The target is the PhiH1 repressor-like protein.

Target sequence: MRKPGDWMQNPTDERILEVLNTGLELGPSTIARNIDRHRTGVSRRLSVLTDYGLAKQVDDGYYAITDLGEQYLEGELDASELDESANGH

Starting antibody Fv, with each chain numbered sequentially: VH: EVQLVESGGGLVQPGGSLRLSCAASGFTINDYDMHWVRQAPGKGLEWVGWIFARVNFRDYADSVKGRFTISADTSKNTAYLQMNSLRAEDTAVYYCARSHRGFDYWGQGTLVTVSS VL: DIQMTQSPSSLSASVGDRVTITCRASQDIKHFLAWYQQKPGKAPKLLIYSASTLQSGVPSRFSGSGSGTDFTLTISSLQPEDFATYYCQQRYKRLPTFGQGTKVEIK

A model of the two together, with the target as the first chain:
Amino acid sequence: MRKPGDWMQNPTDERILEVLNTGLELGPSTIARNIDRHRTGVSRRLSVLTDYGLAKQVDDGYYAITDLGEQYLEGELDASELDESANGH
Amino acid sequence: EVQLVESGGGLVQPGGSLRLSCAASGFTINDYDMHWVRQAPGKGLEWVGWIFARVNFRDYADSVKGRFTISADTSKNTAYLQMNSLRAEDTAVYYCARSHRGFDYWGQGTLVTVSS
Amino acid sequence: DIQMTQSPSSLSASVGDRVTITCRASQDIKHFLAWYQQKPGKAPKLLIYSASTLQSGVPSRFSGSGSGTDFTLTISSLQPEDFATYYCQQRYKRLPTFGQGTKVEIK
């Protein structure tokens, strides 16, 4: 059903997206507690998910799922089709 | 105070080309899906296509595939709709919209008239 | 493509009436449905997303319900400013599509 890209680190990436798919805007610490992971690891994966367009930062320290992220979780998006962000890397 | 302003509409002959602009302020287009929606006079809304500039992901309605191209210049915070091989049925007001849990902000639209 | 069919195409109602507009999808779209209001000469305005969630700043007389293929927009007590055309939109697939619209006219 879901079609992950090679750039993803599952299950952590999907667990992050699933928590955000509740509709809440959450920080790394809250996400980490809810998926039983370290905050630092969650922060890194949030940055990667944002670079690939499945999550976005909505305020300082808060993240939300994107429309693409919702489509990924529903199996309507092949995440291997996404390119990493070109934002000054 | 999110704002979207379309420009570049006008009168063009069939087979011609036109480029529309959607200038955004109050947010960074790199972080949002940007959509084009058109409305022919007296008709309903028709989705045209979209771009997610961060990953340069794009898609189009079947009615415009191969003729229309959506692009973005994130340094100008502006999305573009390049329309080629225009037809009379492309006559419409063209809106750009931002998507965040729905199309939550729209521009005021720019009219494109395709007529001989 | 997912086709969205609205009923009715138009209606006339009086101030204070309860108005119901339906939207039917050609396939299961779960809860990925939005409702928009458009007044003449203006851009559409988002009313409801995720089938039933009211957009910020939208009056509480608007409500949405449904899931799967059948959806309803309800205006509990029609006001003069609610004279408009209403559109549903599916956002389940990457190619979102709109219903044909429902024009609400004040008697």

None of these binders has been made or tested, so all structures and outcomes are computed predictions.

## Step 1: Val55, Ser99 and Arg94

Q: What happens with methionine in place of heavy-chain Val55, valine in place of heavy-chain Ser99 and phenylalanine in place of light-chain Arg94?

A: The variant ranks worse, and the starting design remains the parent. In the parent, Val55 rests against target Tyr52, Ser99 hydrogen-bonds to target Asp67, and Arg94 forms a salt bridge with target Glu81. Nonpolar side chains cannot supply those polar interactions, but the variant has no reliable placement to confirm this explanation.

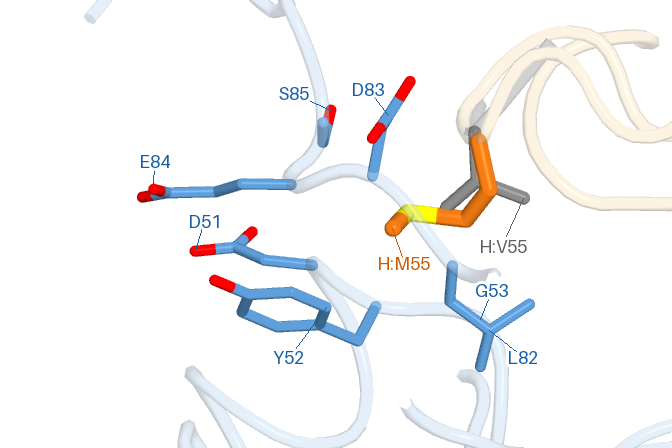
Methionine (orange) in place of heavy-chain Val55 (gray), overlaid on the parent's pose near target Asp51, Tyr52 and Leu82 (blue). Dashes in these pictures mark polar contacts in a single prediction; the text goes by what most predictions agree on, which may be fewer bonds.

## Step 2: Tyr92

Q: How does arginine fare in place of light-chain Tyr92?

A: Predicted affinity increases sharply, and this becomes the parent. The CDR-L3 tyrosine lay against target Glu76 and hydrogen-bonded to it. Arginine instead lies along target Glu74, forming a salt bridge, while its backbone hydrogen-bonds to target Gln71. The backbone of light-chain Arg91 also bonds to that glutamine. A long, positive side chain probably suits this acidic patch.

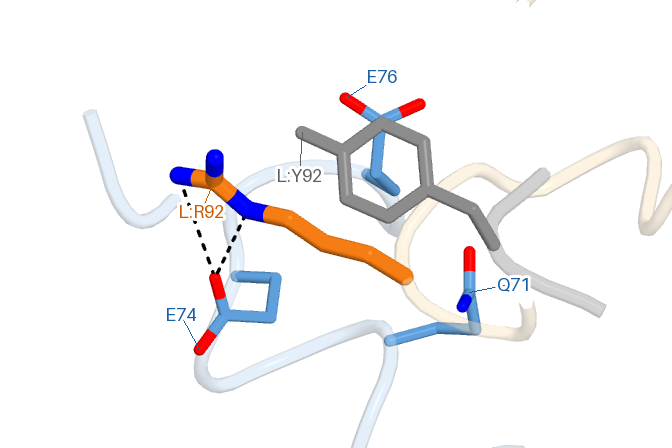
Arginine in place of light-chain Tyr92, with target Gln71, Glu74 and Glu76.

## Step 3: Both Ile29 residues and Gln55

Q: What about leucine in place of heavy-chain Ile29, valine in place of light-chain Ile29 and lysine in place of light-chain Gln55?

A: The combination ranks better and is carried forward. None of these positions touches the target consistently, before or after. A hydrogen bond appears between the light-chain Arg94 backbone and target Glu76, so the loops may settle differently, but the contacts offer no firm explanation.

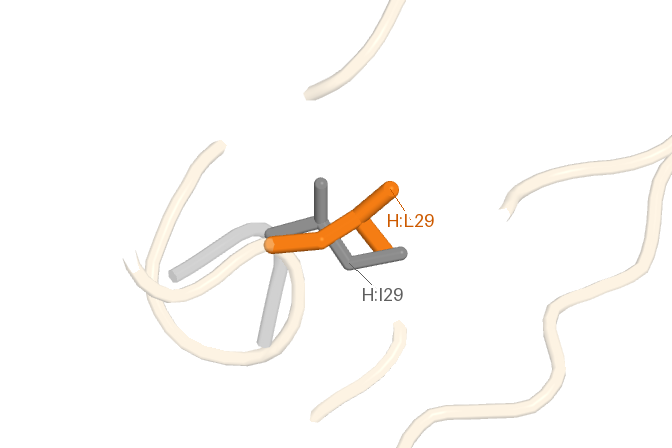
Leucine in place of heavy-chain Ile29, with no target residue near enough to draw.

## Step 4: Arg54 and Pro96

Q: What follows from lysine in place of heavy-chain Arg54 and tryptophan in place of light-chain Pro96?

A: The pair is predicted to stabilize the complex greatly, and both join the parent. Arg54 lay against target Thr50, Asp51 and Ser85, hydrogen-bonding to the serine; lysine bonds to the Thr50 backbone instead. Pro96 had no lasting contact, whereas tryptophan's broad ring covers target Asp67 and Gln71. Nearby, light-chain Phe32 shifts from target Glu70 and Glu74 to Asn21. The added packing plausibly helps, though the two mutations' contributions cannot be separated.

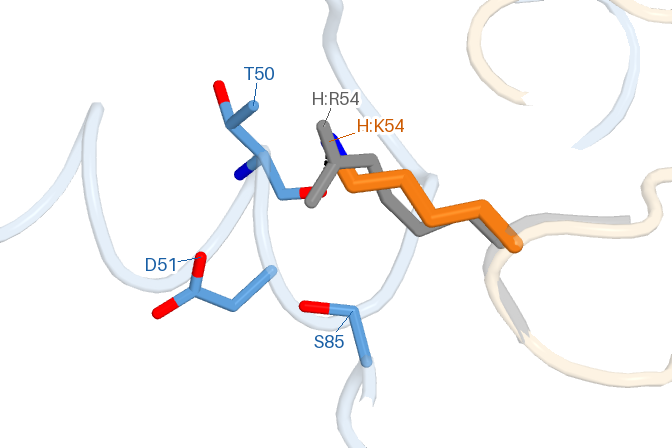
Lysine in place of heavy-chain Arg54, with target Thr50, Asp51 and Ser85.

## Step 5: Asp33, Lys54 and Arg91

Q: How does the design respond to tyrosine in place of heavy-chain Asp33, isoleucine in place of heavy-chain Lys54 and tyrosine in place of light-chain Arg91?

A: It scores far below the parent, and the mutations are dropped. No dependable binding arrangement emerges. Each replaced residue had a polar role: Asp33 hydrogen-bonded to the target backbone at Asp67 and Leu68, Lys54 did so at Thr50, and Arg91 formed salt bridges with target Asp67 and Glu70. Any of these losses could matter.

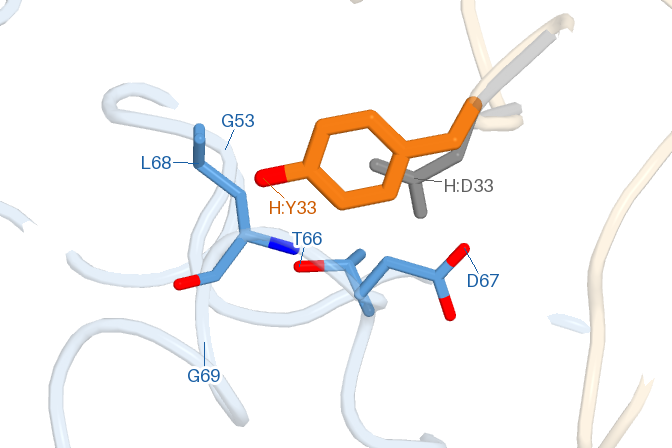
Tyrosine in place of heavy-chain Asp33, overlaid on the parent's pose near target Thr66, Asp67 and Leu68.

## Step 6: Asp33

Q: What does valine do in place of heavy-chain Asp33?

A: Predicted affinity decreases steeply, so the parent stays. This CDR-H1 aspartate sits close to target Asp67, and valine would remove that meeting of negative charges. However, its side chain cannot accept hydrogen bonds from the target backbone, and the variant's position becomes uncertain. Those bonds seem to outweigh the repulsion.

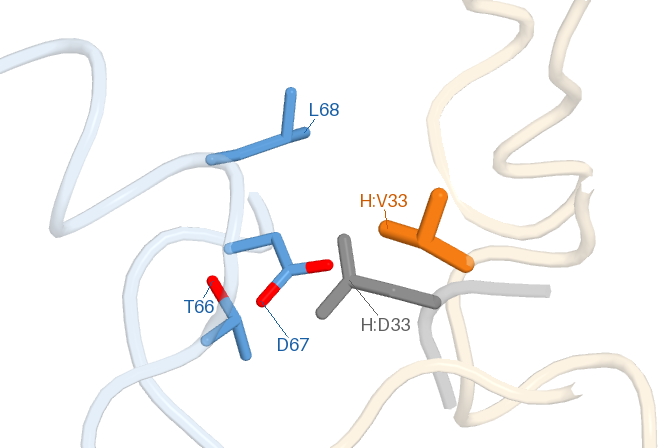
Valine in place of heavy-chain Asp33, with target Thr66, Asp67 and Leu68.

## Step 7: Arg91

Q: What is the effect of tyrosine in place of light-chain Arg91 alone?

A: This is a much poorer predicted binder and is set aside. Arginine's salt bridges to target Asp67 and Glu70 disappear. Position 91 now makes a backbone hydrogen bond to target Gln71, while light-chain Arg94 loses its own. A neutral ring apparently cannot replace a positive charge between two acidic side chains.

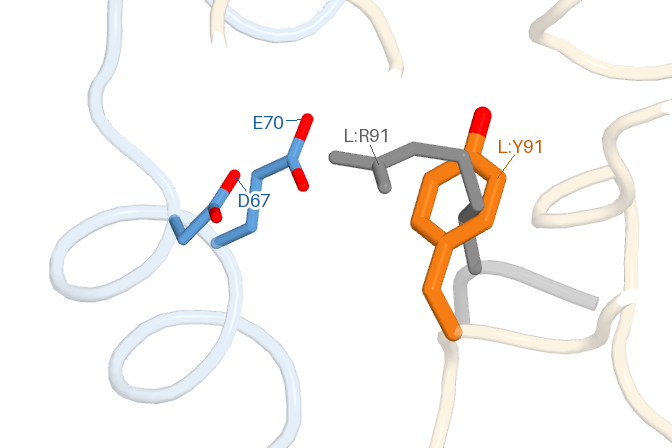
Tyrosine in place of light-chain Arg91, with target Asp67 and Glu70.

## Step 8: Phe52 and Phe32

Q: What comes of tryptophan in place of heavy-chain Phe52 and isoleucine in place of light-chain Phe32?

A: The result ranks far worse, and neither is kept. Like Phe52, tryptophan touches target Gly53 and Thr66, but it trades Leu68 for Lys56. Isoleucine meets target Glu74, where Phe32 met Asn21. Losing the hydrophobic contact with the leucine may be costly, although either mutation could be responsible.

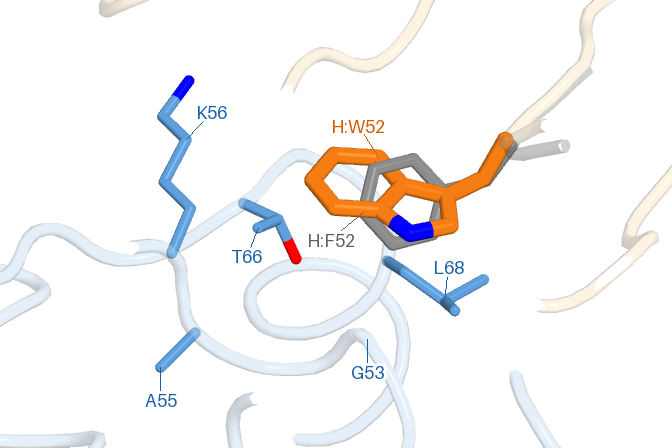
Tryptophan in place of heavy-chain Phe52, with target Gly53, Lys56, Thr66 and Leu68.

## Step 9: Tyr32

Q: How does phenylalanine compare in place of heavy-chain Tyr32?

A: Predicted affinity is essentially unchanged, and the parent keeps its tyrosine. Both rings lie against target Lys56, which suggests that the ring provides the contact and the hydroxyl adds little.

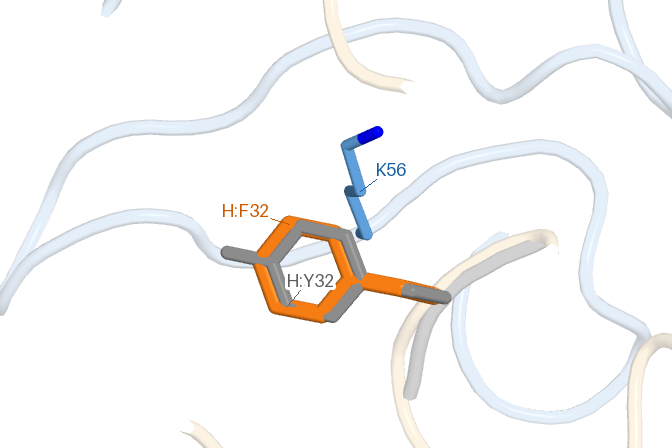
Phenylalanine in place of heavy-chain Tyr32, with target Lys56.

## Step 10: Asp33

Q: What does tyrosine in place of heavy-chain Asp33 do on its own?

A: It is predicted to destabilize the complex severely and is not adopted. As with valine, no convincing pose is found. Both lack the compact carboxylate that meets the backbone of target Asp67 and Leu68, which is probably the shared problem. Each tyrosine from step 5 is therefore damaging alone, leaving that step's isoleucine unjudged.

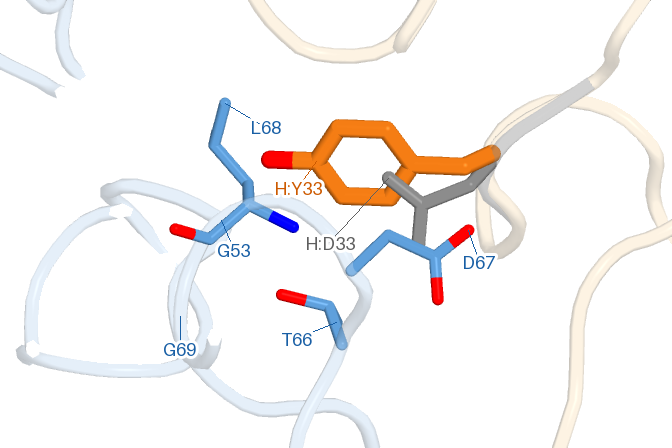
Tyrosine in place of heavy-chain Asp33, superimposed on the parent's pose beside target Thr66, Asp67 and Leu68.

## Step 11: Trp50, Val55 and Lys93

Q: What if there is tyrosine in place of heavy-chain Trp50, glutamine in place of heavy-chain Val55 and asparagine in place of light-chain Lys93?

A: The variant scores well below the parent, which stands. Trp50 covered target Asp67, Leu68 and Gln71, Val55 touched target Tyr52, and Lys93 paired with target Glu76. A smaller ring, a more polar neighbor for Tyr52 and a missing charge could each hurt, but the modelled complex is too uncertain to say which does.

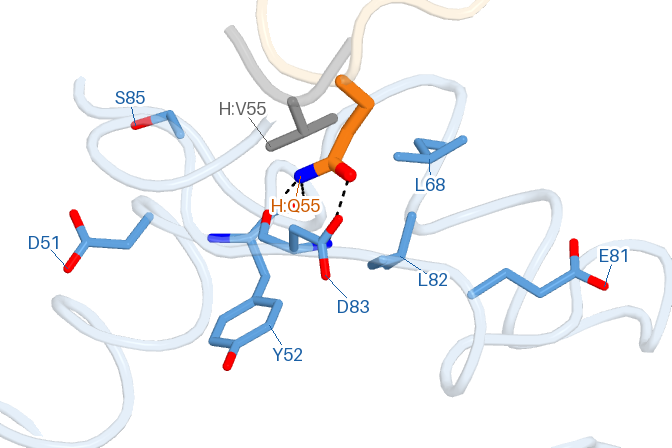
Glutamine in place of heavy-chain Val55, with target Asp51, Tyr52, Leu68 and Leu82.

## Step 12: His35 and Lys54

Q: Where do arginine in place of heavy-chain His35 and asparagine in place of heavy-chain Lys54 leave the design?

A: It ranks much worse, so both are discarded. Arginine turns histidine's hydrogen bond with target Asp67 into a salt bridge, but heavy-chain Asp33 loses its bond to the target's Leu68 backbone. The shorter asparagine gives up target Thr50 and only grazes the stretch from Asp83 to Asn87. The new salt bridge apparently cannot offset these losses.

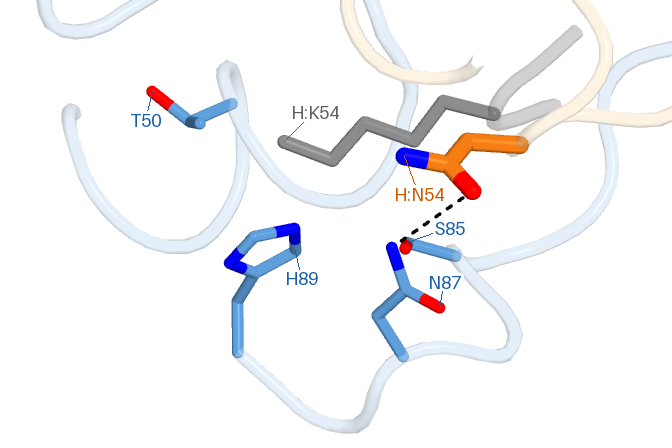
Asparagine in place of heavy-chain Lys54, with target Thr50, Ser85 and Asn87.

## Step 13: His31 and Trp96

Q: What happens with asparagine in place of light-chain His31 and histidine in place of light-chain Trp96?

A: Predicted affinity decreases markedly, and the parent is retained. His31 only brushed target Asn21, and asparagine makes no persistent contact. At position 96, the smaller ring leaves target Asp67 and scarcely reaches Gln71, which also loses its bond to the light-chain Arg94 backbone. The missing tryptophan is the likelier cause, though it is not isolated.

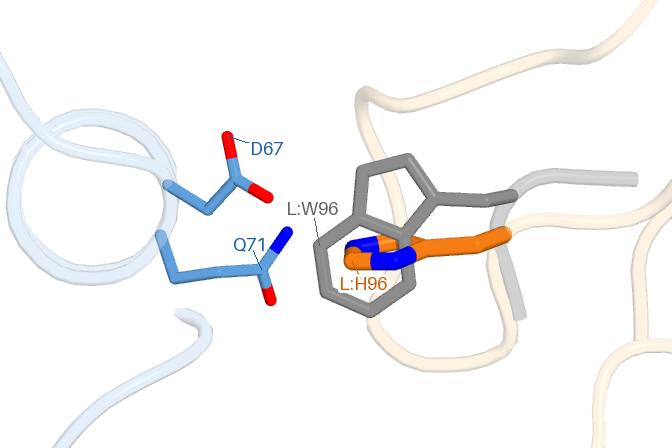
Histidine in place of light-chain Trp96, with target Asp67 and Gln71.

## Step 14: Val55, His100 and Phe32

Q: What results from leucine in place of heavy-chain Val55, tryptophan in place of heavy-chain His100 and histidine in place of light-chain Phe32?

A: The trio makes a far poorer predicted binder and goes no further. Leucine keeps target Tyr52 and adds Leu82 and Ala86. Tryptophan spreads over target Lys56, Val58, Ala64 and Ile65, but sacrifices His100's hydrogen bonds to Glu25 and Lys56. Histidine at light-chain position 32 leaves target Asn21 and just skims Glu70. Heavy-chain Asp33 also loses its bonds to the target backbone. Extra hydrophobic contact seems a poor exchange for these polar anchors.

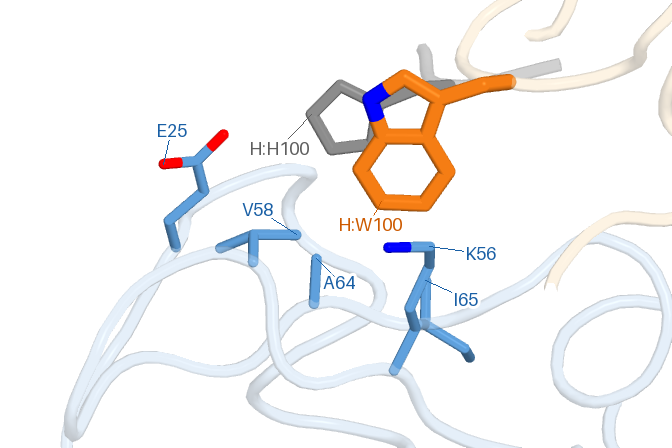
Tryptophan in place of heavy-chain His100, with target Glu25, Lys56, Val58, Ala64 and Ile65.

## Step 15: Lys54, Arg92 and Trp96

Q: What about arginine in place of heavy-chain Lys54, phenylalanine in place of light-chain Arg92 and proline in place of light-chain Trp96?

A: The variant ranks far below the parent and is not kept. Arg54 returns to target Thr50 and Ser85, while proline leaves target Asp67 and Gln71 without tryptophan's cover. Phenylalanine still touches target Glu74, but the salt bridge and the backbone bond to Gln71 are gone. Undoing step 4 and removing the charge from step 2 may both contribute.

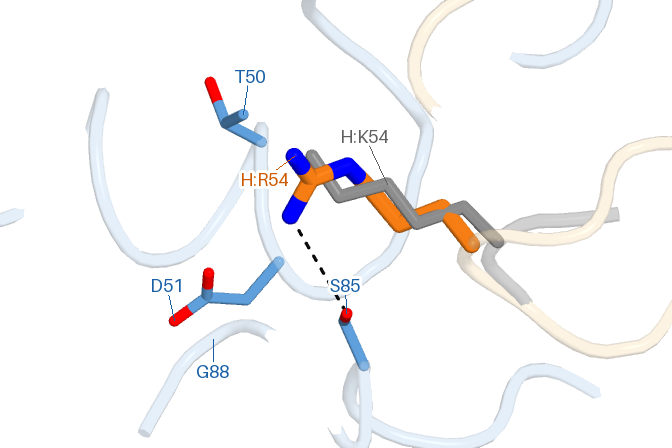
Arginine in place of heavy-chain Lys54, with target Thr50, Asp51 and Ser85.

## The overall result

The best design is the parent from step 4, which has a confidently predicted interface and ranks far better than the start. It carries heavy-chain Leu29 and Lys54, plus light-chain Val29, Lys55, Arg92 and Trp96.

Final sequence: VH: EVQLVESGGGLVQPGGSLRLSCAASGFTLNDYDMHWVRQAPGKGLEWVGWIFAKVNFRDYADSVKGRFTISADTSKNTAYLQMNSLRAEDTAVYYCARSHRGFDYWGQGTLVTVSS VL: DIQMTQSPSSLSASVGDRVTITCRASQDVKHFLAWYQQKPGKAPKLLIYSASTLKSGVPSRFSGSGSGTDFTLTISSLQPEDFATYYCQQRRKRLWTFGQGTKVEIK

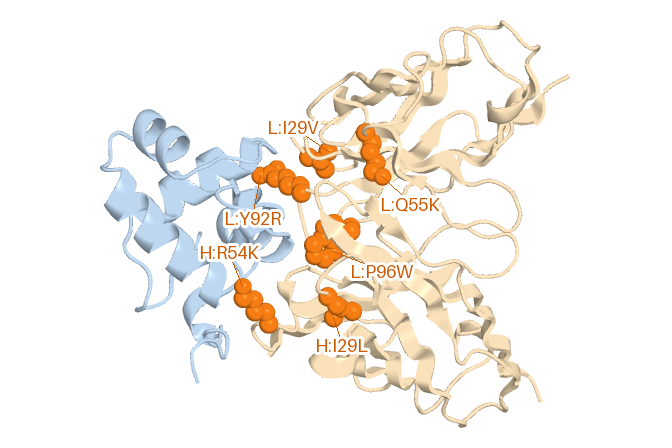
The final complex, with the target pale blue, the binder pale orange and side chains that differ from the start as orange spheres.

## What this target wants

The predictions favor positive side chains facing the target's acidic surface: light-chain Arg91 at Asp67 and Glu70, and Arg92 at Glu74, both supported by single mutations. Light-chain Lys30 and Lys93 and heavy-chain Arg101 add salt bridges to target Glu74, Glu76 and Glu25, respectively.

They also favor heavy-chain Asp33 against the backbone of target Asp67 and Leu68, despite the neighboring like charge. Evidence from combined mutations supports keeping aromatic packing around that site, from heavy-chain Trp50 and Phe52 and light-chain Trp96, along with hydrogen bonds from heavy-chain His35, Lys54 and His100. Either tyrosine or phenylalanine serves at heavy-chain position 32.

The changes to avoid, by these predictions, are replacing Asp33 with valine or tyrosine, neutralizing the CDR-L3 arginines at 91 and 92, and probably shrinking Trp96 or giving up well-placed hydrogen bonds for hydrophobic bulk.